The starting design was a 121-residue nanobody, modelled against the strands and a neighboring helix of DmpM, the stimulatory component of phenol 2-monooxygenase from Pseudomonas sp.

Target sequence: SSLVYIAFQDNDNARYVVEAIIQDNPHAVVQHHPAMIRIEAEKRLEIRRETVEENLGRAWDVQEMLVDVITIGGNVDEDDDRFVLEWKN

Starting sequence: EVQLVESGGGVVQPGGSLRLSCAASGFTSIKRYMYWYRQAAGIERELIASIYRGGSPKYVKSVKGRFTISRDNSENTMYLQMNSLRAEDTGLYYCATLLYDPRTGEWHMHWGQGTLVTVSS

This is the structural model for those sequences.
Amino acid sequence: SSLVYIAFQDNDNARYVVEAIIQDNPHAVVQHHPAMIRIEAEKRLEIRRETVEENLGRAWDVQEMLVDVITIGGNVDEDDDRFVLEWKN
Amino acid sequence: EVQLVESGGGVVQPGGSLRLSCAASGFTSIKRYMYWYRQAAGIERELIASIYRGGSPKYVKSVKGRFTISRDNSENTMYLQMNSLRAEDTGLYYCATLLYDPRTGEWHMHWGQGTLVTVSS
């Protein structure tokens, strides 16, 4: 499988990030579980600082989300503006 | 296994300085970002600074200009120099990094146990 994924604790801060991911990744599938939200996509999932900031209404660093992350599957490529999960063979 | 151990916390007066260390021990060098977070009583843990392996430090607004993050990759150690400390900097300071688990193929945040910083007169 070439799925990448990220799972968050289900809290208010994580929900703003999840909404931004859905906006920027129309191919993603969201799964709600008790206390957890899992987002998965084929090959690539991109989390953009700009979109999260728009949803939160304040400045936000991409790395802030990591306190709420349970697991990540895929190759991680991060910088100041985005956090990218990629499948790489 | 990989362990992160923070040290250097203590009690200082406002305006004082402390230097925190995060020693990584275990099997491999950390090749990704390393982070400092802090947690004050009654508040959720918050990011304060991050640094990539080759440099490129980043800071949240409340500490920019007062704190300096640095990293010695040859010794797998990260530092946080904290100057001009204020009462609101009081809290438990954690270092963290994402670690890959080859058994599951997943990344998880790995946290140290924390070092306490108290700023009081």

All structures and outcomes here were computed, and none was measured. Numbering runs sequentially along each chain, not by an antibody scheme.

The binder's CDR3 lay along the target strand from Ile70 to Ile72, while CDR1 reached target Val76 and Glu78. Binder framework residues Tyr37, Arg45, Leu47 and Trp111 covered the target's helical stretch from Gln63 to Val67. Each variant carried mutations in the binder and was compared with the reference, the best design up to that point.

R53K and Y100F changed Arg53 in CDR2 and Tyr100 in CDR3, neither in steady contact with the target. The double mutant was predicted to bind slightly more avidly than the start and became the reference. The new side chains also made no lasting contact, though binder Tyr33 gained packing against target Asp79. A small loop adjustment may have helped, but neither mutation could be credited alone.

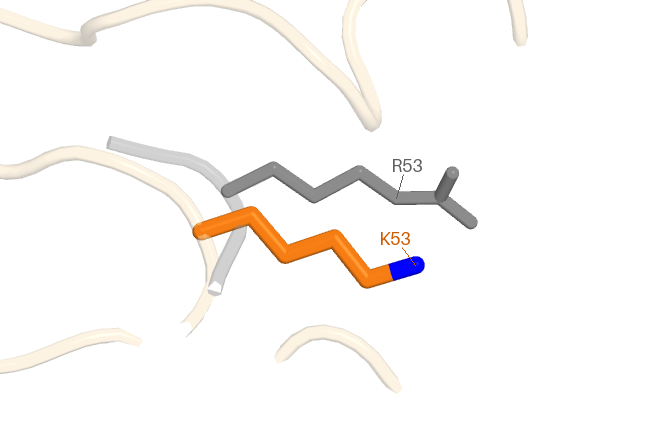
R53K is shown with no target residue in range; close-ups color the old side chain gray, the new one orange and any target residues blue. Throughout, dashed lines are the polar contacts of just the one model drawn; some don't hold up in repeat predictions, and the text doesn't count them.

D101N removed the charge from CDR3 Asp101, which had no regular partner on the target. The predicted interaction was essentially undisturbed, and the mutation was not kept. Asn101 found no partner either. Elsewhere, binder Lys58 traded target Asp61 for a salt bridge to Asp80, while binder Tyr33 and His108 lost contacts, so gains and losses may have cancelled.

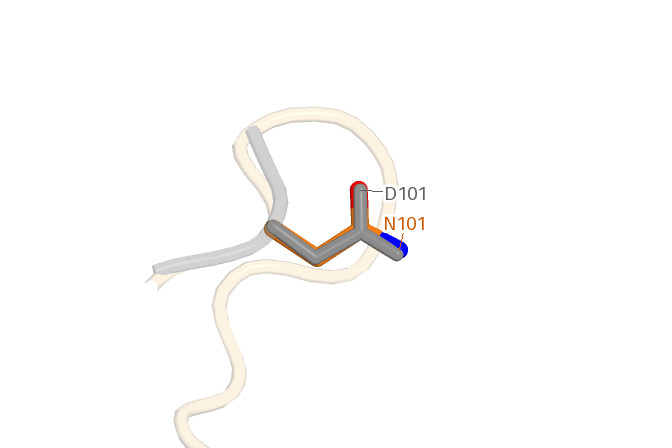
D101N is shown with no target residue near enough to draw.

S29L and H108Y replaced Ser29, a noncontacting CDR1 residue, and CDR3 His108, which hydrogen-bonded to the backbone of target Ile70 and rested against Thr71. With both applied, binding was expected to weaken sharply, so the reference stood. The variant could not be placed reliably on the target, leaving no contacts to show whether either larger side chain was responsible.

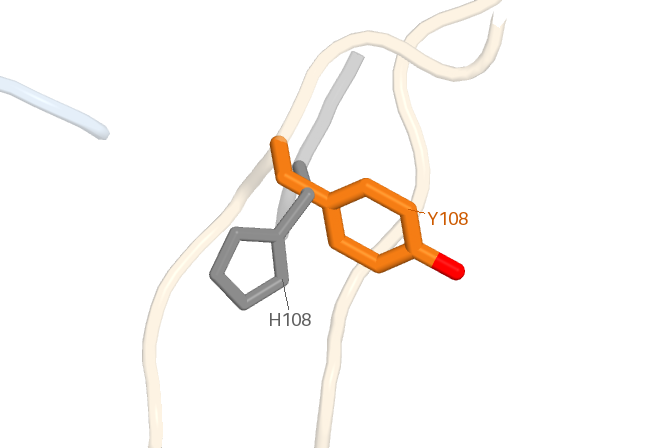
H108Y is shown with the reference overlaid on the variant's pose and no target residue in range.

E106Q neutralized CDR3 Glu106, which lay against target Tyr5 and Thr71 and hydrogen-bonded to both. The computed call was far worse, and Glu106 stayed. No dependable binding pose emerged. Because glutamine nearly matches glutamate in shape, the likely loss was the carboxylate, a stronger acceptor for the target's hydroxyl groups.

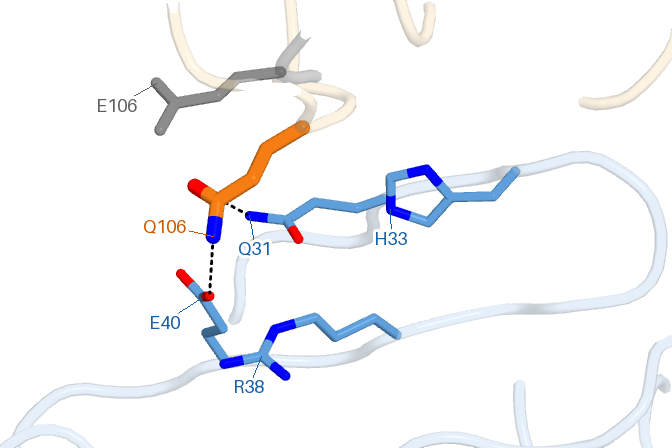
E106Q is shown near target Gln31, His33, Arg38 and Glu40, with the reference overlaid on the variant's pose.

Y33N and W107L replaced two aromatics. CDR1 Tyr33 had touched target Glu78 and Asp79. CDR3 Trp107 had paired backbones with target Ile72, covered Ile72 and Val76, and hydrogen-bonded to the Gly74 backbone. The modelled interaction suffered badly, and both mutations were dropped. The binder's placement became uncertain, perhaps through loss of ring surface, although the two effects could not be separated.

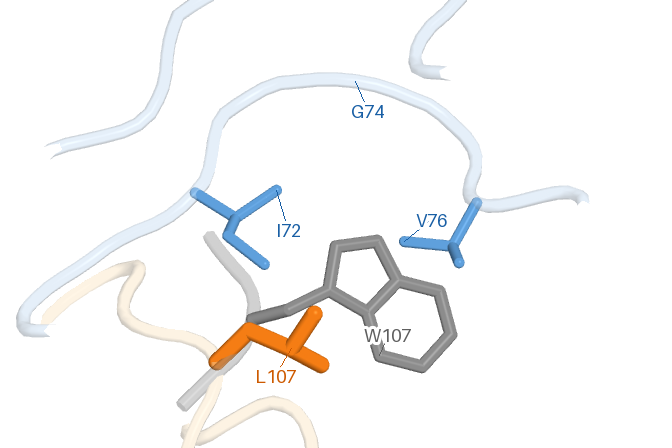
W107L is shown beside target Ile72, Gly74 and Val76.

Y35K and L98M altered CDR1 Tyr35, which sat against target Gln63 and Leu66 and hydrogen-bonded to Glu78, and CDR3 Leu98, which met target Ile72 and Phe83. The pair was predicted to reduce affinity greatly and was discarded. No convincing complex formed. A charged lysine may have suited the partly nonpolar site poorly, or flexible methionine may have fitted less well than leucine.

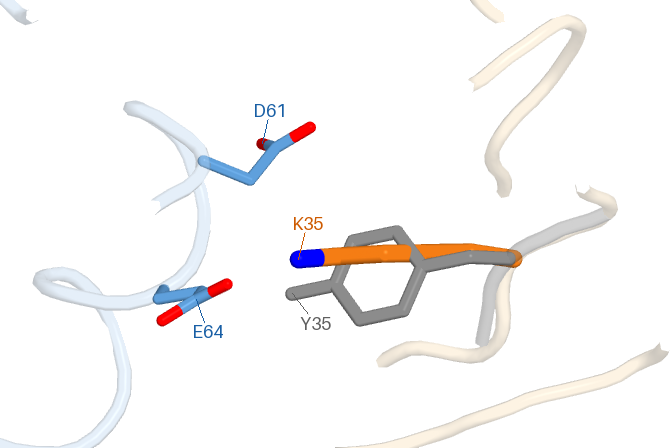
Y35K is shown near target Asp61 and Glu64, with the reference overlaid on the variant's pose.

S29L and Y33V, both in CDR1, enlarged the noncontacting Ser29 and shortened Tyr33, which leaned on target Glu78 and Asp79. This mutant was predicted to bind more avidly and became the reference. Leu29 made no steady contact, Val33 kept only Glu78, and binder Arg32 stopped packing against target Val76. However, binder Tyr35 and Tyr52 now packed against Glu78, and Tyr52 hydrogen-bonded to the Asp79 backbone. The pair may have let these tyrosines settle closer.

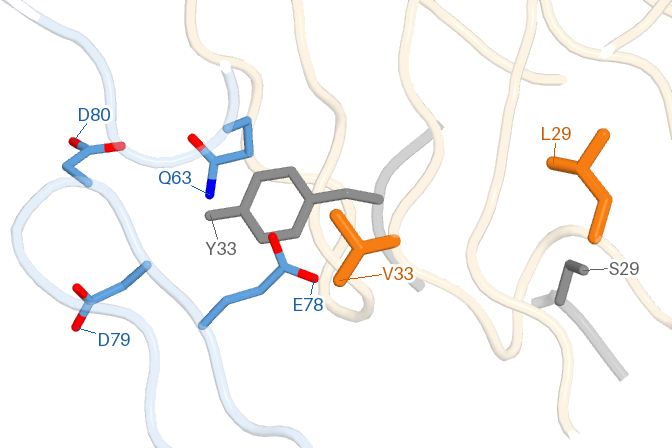
Y33V and S29L are shown with target Gln63, Glu78, Asp79 and Asp80.

Y52I replaced CDR2 Tyr52, which lay over target Glu78 and Asp79 and hydrogen-bonded to Asp79 and Asp80. The mutation severely undermined the predicted interaction and was not kept. No reliable pose remained. Isoleucine lacks both ring and hydroxyl, which this particular background may have needed to hold the acidic stretch.

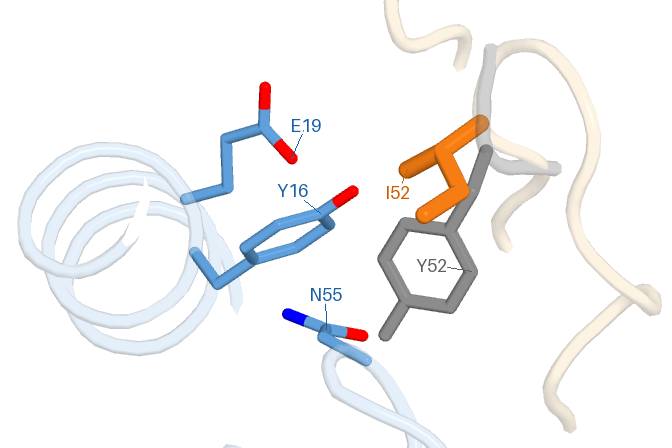
Y52I is shown near target Tyr16, Glu19 and Asn55, with the reference overlaid on the variant's pose.

Y52I and W107T combined that same replacement with one at Trp107, which held target Ile72 and Gly74. With both applied, binding was expected to persist about unchanged, and the reference stayed. Ile52 made no steady contact, but Thr107 kept the backbone pairing and packing with Ile72. Among other shifts, binder Lys58 gained a salt bridge to target Asp80. W107T thus offset Y52I, possibly because threonine favors an extended, strand-like backbone.

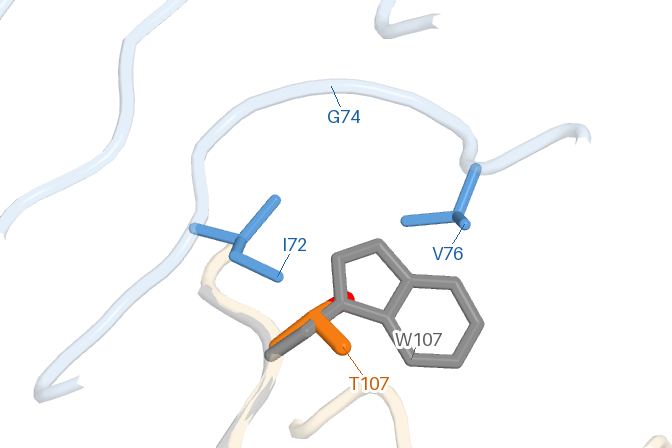
W107T is shown beside target Ile72, Gly74 and Val76.

V33Y and M34L changed adjacent CDR1 residues: Val33, which touched target Glu78, and Met34, which had no stable contact. The computed interaction suffered heavily, and the pair was set aside. The variant had no well-defined pose, and the contacts did not explain why, since earlier references had accommodated Tyr33.

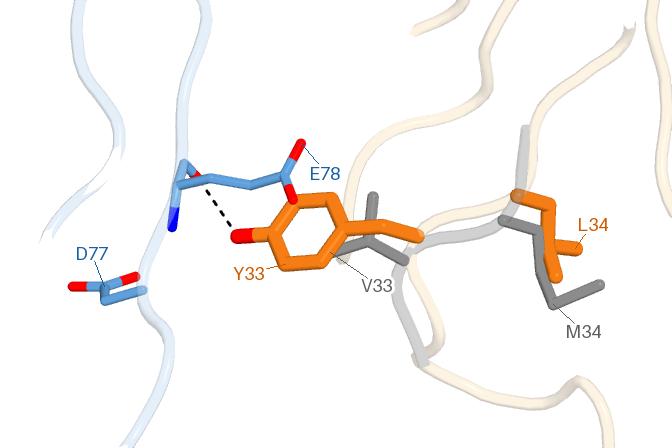
V33Y and M34L are shown with target Asp77 and Glu78.

Y52N and W107M replaced the binder's Tyr52, on target Glu78 to Asp80, and Trp107, on target Ile72 and Gly74. This was predicted to be an affinity-reducing change and was not adopted. The binder took a different pose, with Met107 against target Asp10, Arg15 and Ile37, and Asn52 only grazing target Gln23, Glu54 and Asn55. These substitutes apparently could not hold the original site together.

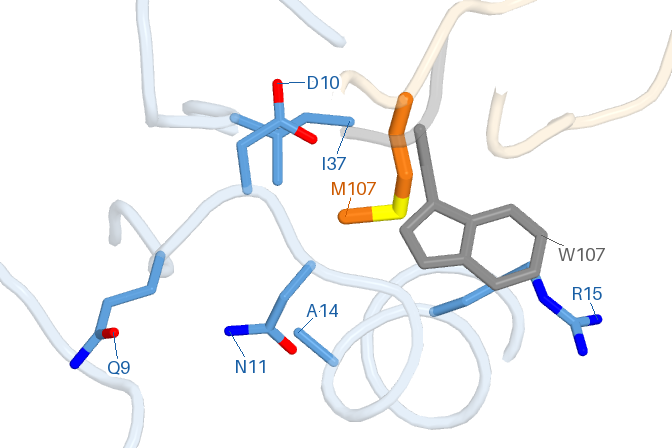
W107M is shown near target Asp10, Arg15, Ile37 and their neighbors, with the reference overlaid on the variant's pose.

Y35Q and E106N put amides in place of Tyr35, which contacted target Gln63, Leu66 and Glu78, and Glu106, which contacted target Tyr5 and Thr71. The mutant was expected to bind far less avidly and was rejected. Its position on the target was unresolved. This agreed with earlier hints that the ring and the carboxylate mattered, without dividing the blame.

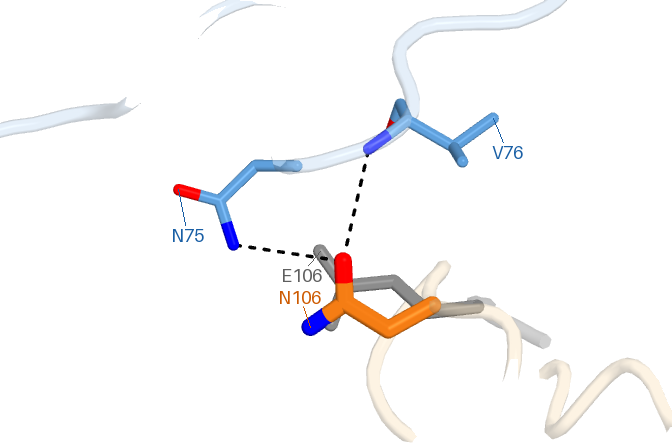
E106N is shown near target Asn75 and Val76, with the reference overlaid on the variant's pose.

V33Y and P57T replaced Val33, which rested on target Glu78, and CDR2 Pro57, which made no steady contact. The pair reinforced the predicted interaction and was carried forward. Tyr33 now packed against target Asp77 and Glu78, hydrogen-bonding to Asp77 and the Glu78 backbone, while binder Tyr52 added packing against target Asp80. Removing proline's backbone constraint may have helped both tyrosines seat themselves.

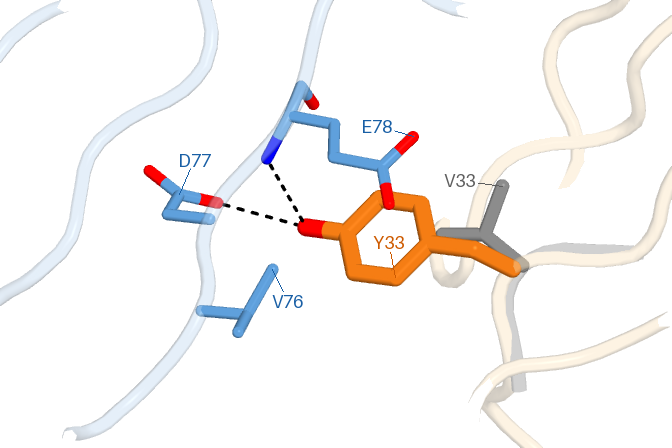
V33Y is shown beside target Val76, Asp77 and Glu78.

I30S put a small polar residue in place of CDR1 Ile30, which had no lasting target contact. With it applied, binding was predicted to weaken greatly, so Ile30 stayed. The model gave no trustworthy pose. No direct contact accounted for this, but the hydrophobic isoleucine may have braced CDR1 from within.

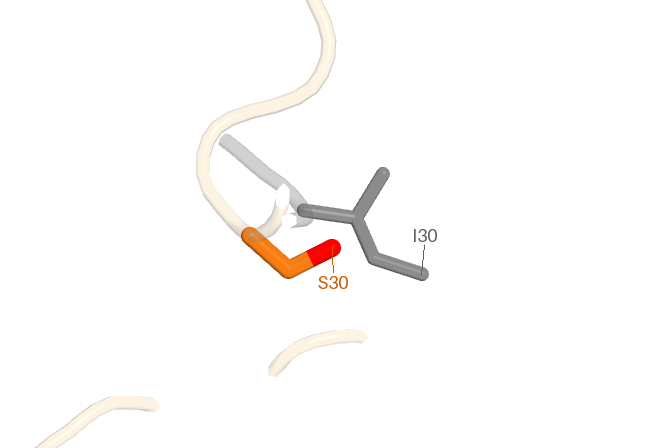
I30S is shown with the reference overlaid on the variant's pose and no target residue in range.

M34L, on its own, exchanged the noncontacting Met34 in CDR1 for a branched side chain. The computed call was better, and the variant became the reference. Leu34 added no target contact, so it may have improved internal packing behind binder Tyr33 and Tyr35. This design differed from the poorly ranked V33Y and M34L variant only by P57T, which showed how much position 57 mattered to the prediction in that background.

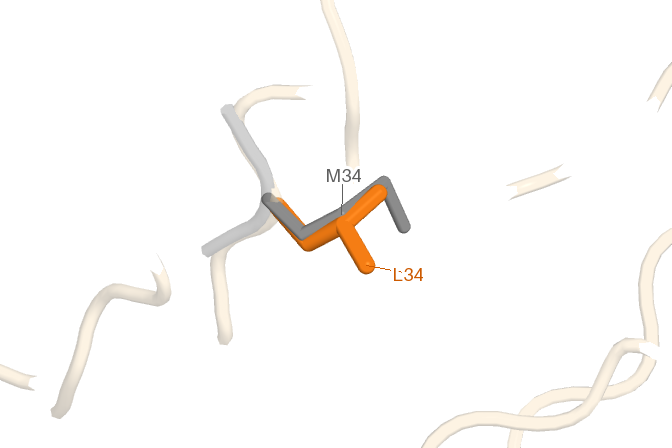
M34L is shown with no target residue near enough to draw.

H108Y, also alone, replaced the CDR3 histidine that hydrogen-bonded to the backbone of target Ile70 and lay against Thr71. The modelled interaction benefited slightly, and the mutation was kept. Tyr108 only brushed Ile70, so the contacts did not explain the gain. Both S29L and H108Y were now in the reference despite their earlier poor showing together, suggesting that their effects depended on the surrounding sequence.

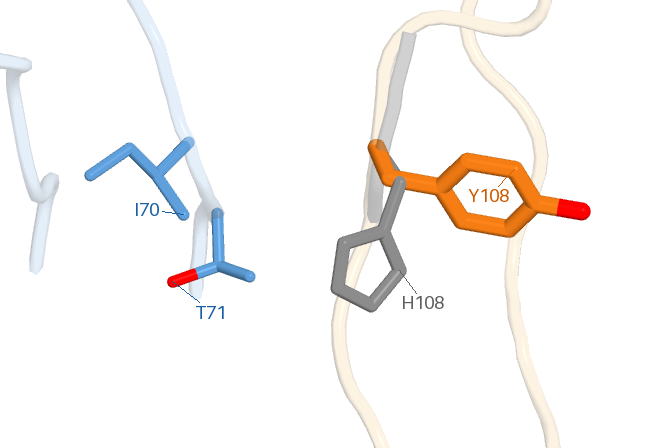
H108Y is shown beside target Ile70 and Thr71.

Y52K introduced a positive charge at Tyr52, which by then packed against target Gln63, Asp79 and Asp80 and hydrogen-bonded to Asp80. The change was predicted to reduce affinity steeply and was dropped. Lys52 formed a salt bridge with Asp80, but binder Tyr33 lost target Asp77 and binder Arg45 lost target Val67. An exposed charge pair apparently could not make up for the ring's broad packing.

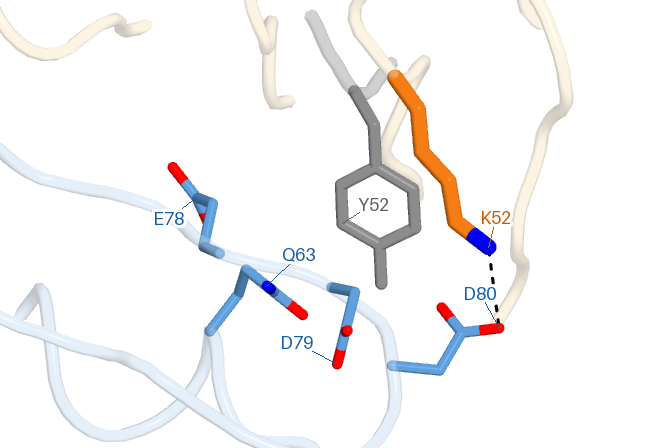
Y52K is shown beside target Gln63, Glu78, Asp79 and Asp80.

K58A truncated CDR2 Lys58, which formed a salt bridge with target Asp61. The mutant was expected to bind far less avidly, and the reference was retained. No credible pose was found, which suggested that a long, positively charged side chain here helped orient the binder on this acidic surface.

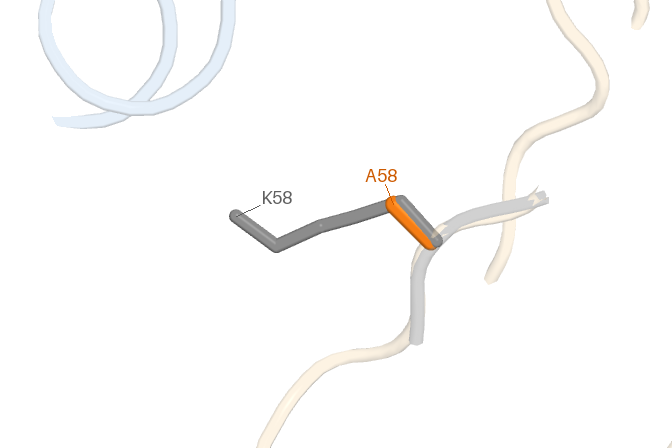
K58A is shown with the reference overlaid on the variant's pose and no target residue in range.

The best design overall carried S29L, M34L, R53K, P57T, Y100F and H108Y, with position 33 back at tyrosine. It ranked far above the start, and its interface was predicted with confidence.

Final sequence: EVQLVESGGGVVQPGGSLRLSCAASGFTLIKRYLYWYRQAAGIERELIASIYKGGSTKYVKSVKGRFTISRDNSENTMYLQMNSLRAEDTGLYYCATLLFDPRTGEWYMHWGQGTLVTVSS

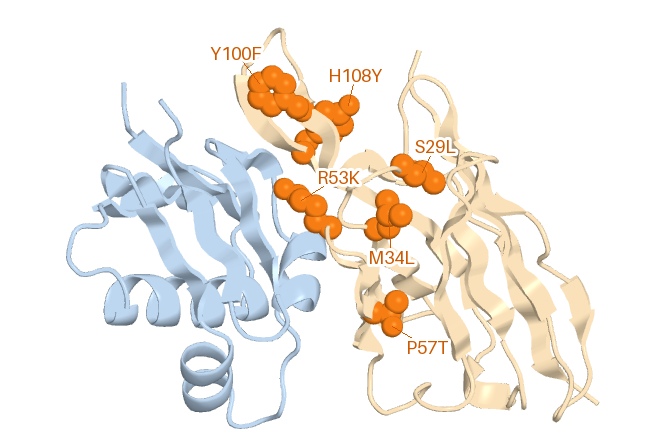
The whole final complex is shown with the target pale blue, the binder pale orange and the side chains that differ from the start as orange spheres.

The predictions favored a binder that met the target's acidic stretch from Asp77 to Asp80 with tyrosines at 33, 35 and 52, each offering both packing and hydrogen bonding. They also favored a lysine at 58 opposite target Asp61 and a glutamate at 106 beside target Tyr5 and Thr71. Binder position 107 paired its backbone with target Ile72, as tryptophan or, in one combination, threonine. Binder Leu98 and Met109 supplied nonpolar cover for target Phe83 and Leu66, while the framework, never varied, held the helix around target Val67.

The predictions argued against neutralizing binder positions 58 or 106, making Ile30 small and polar, or replacing Tyr52 alone, even with a complementary charge. Losing Tyr35 also looked costly, though it was tested only in pairs. None of the retained mutations made substantial target contact, so they probably worked by positioning the residues that did, and their predicted value could not be assumed to carry over to another background.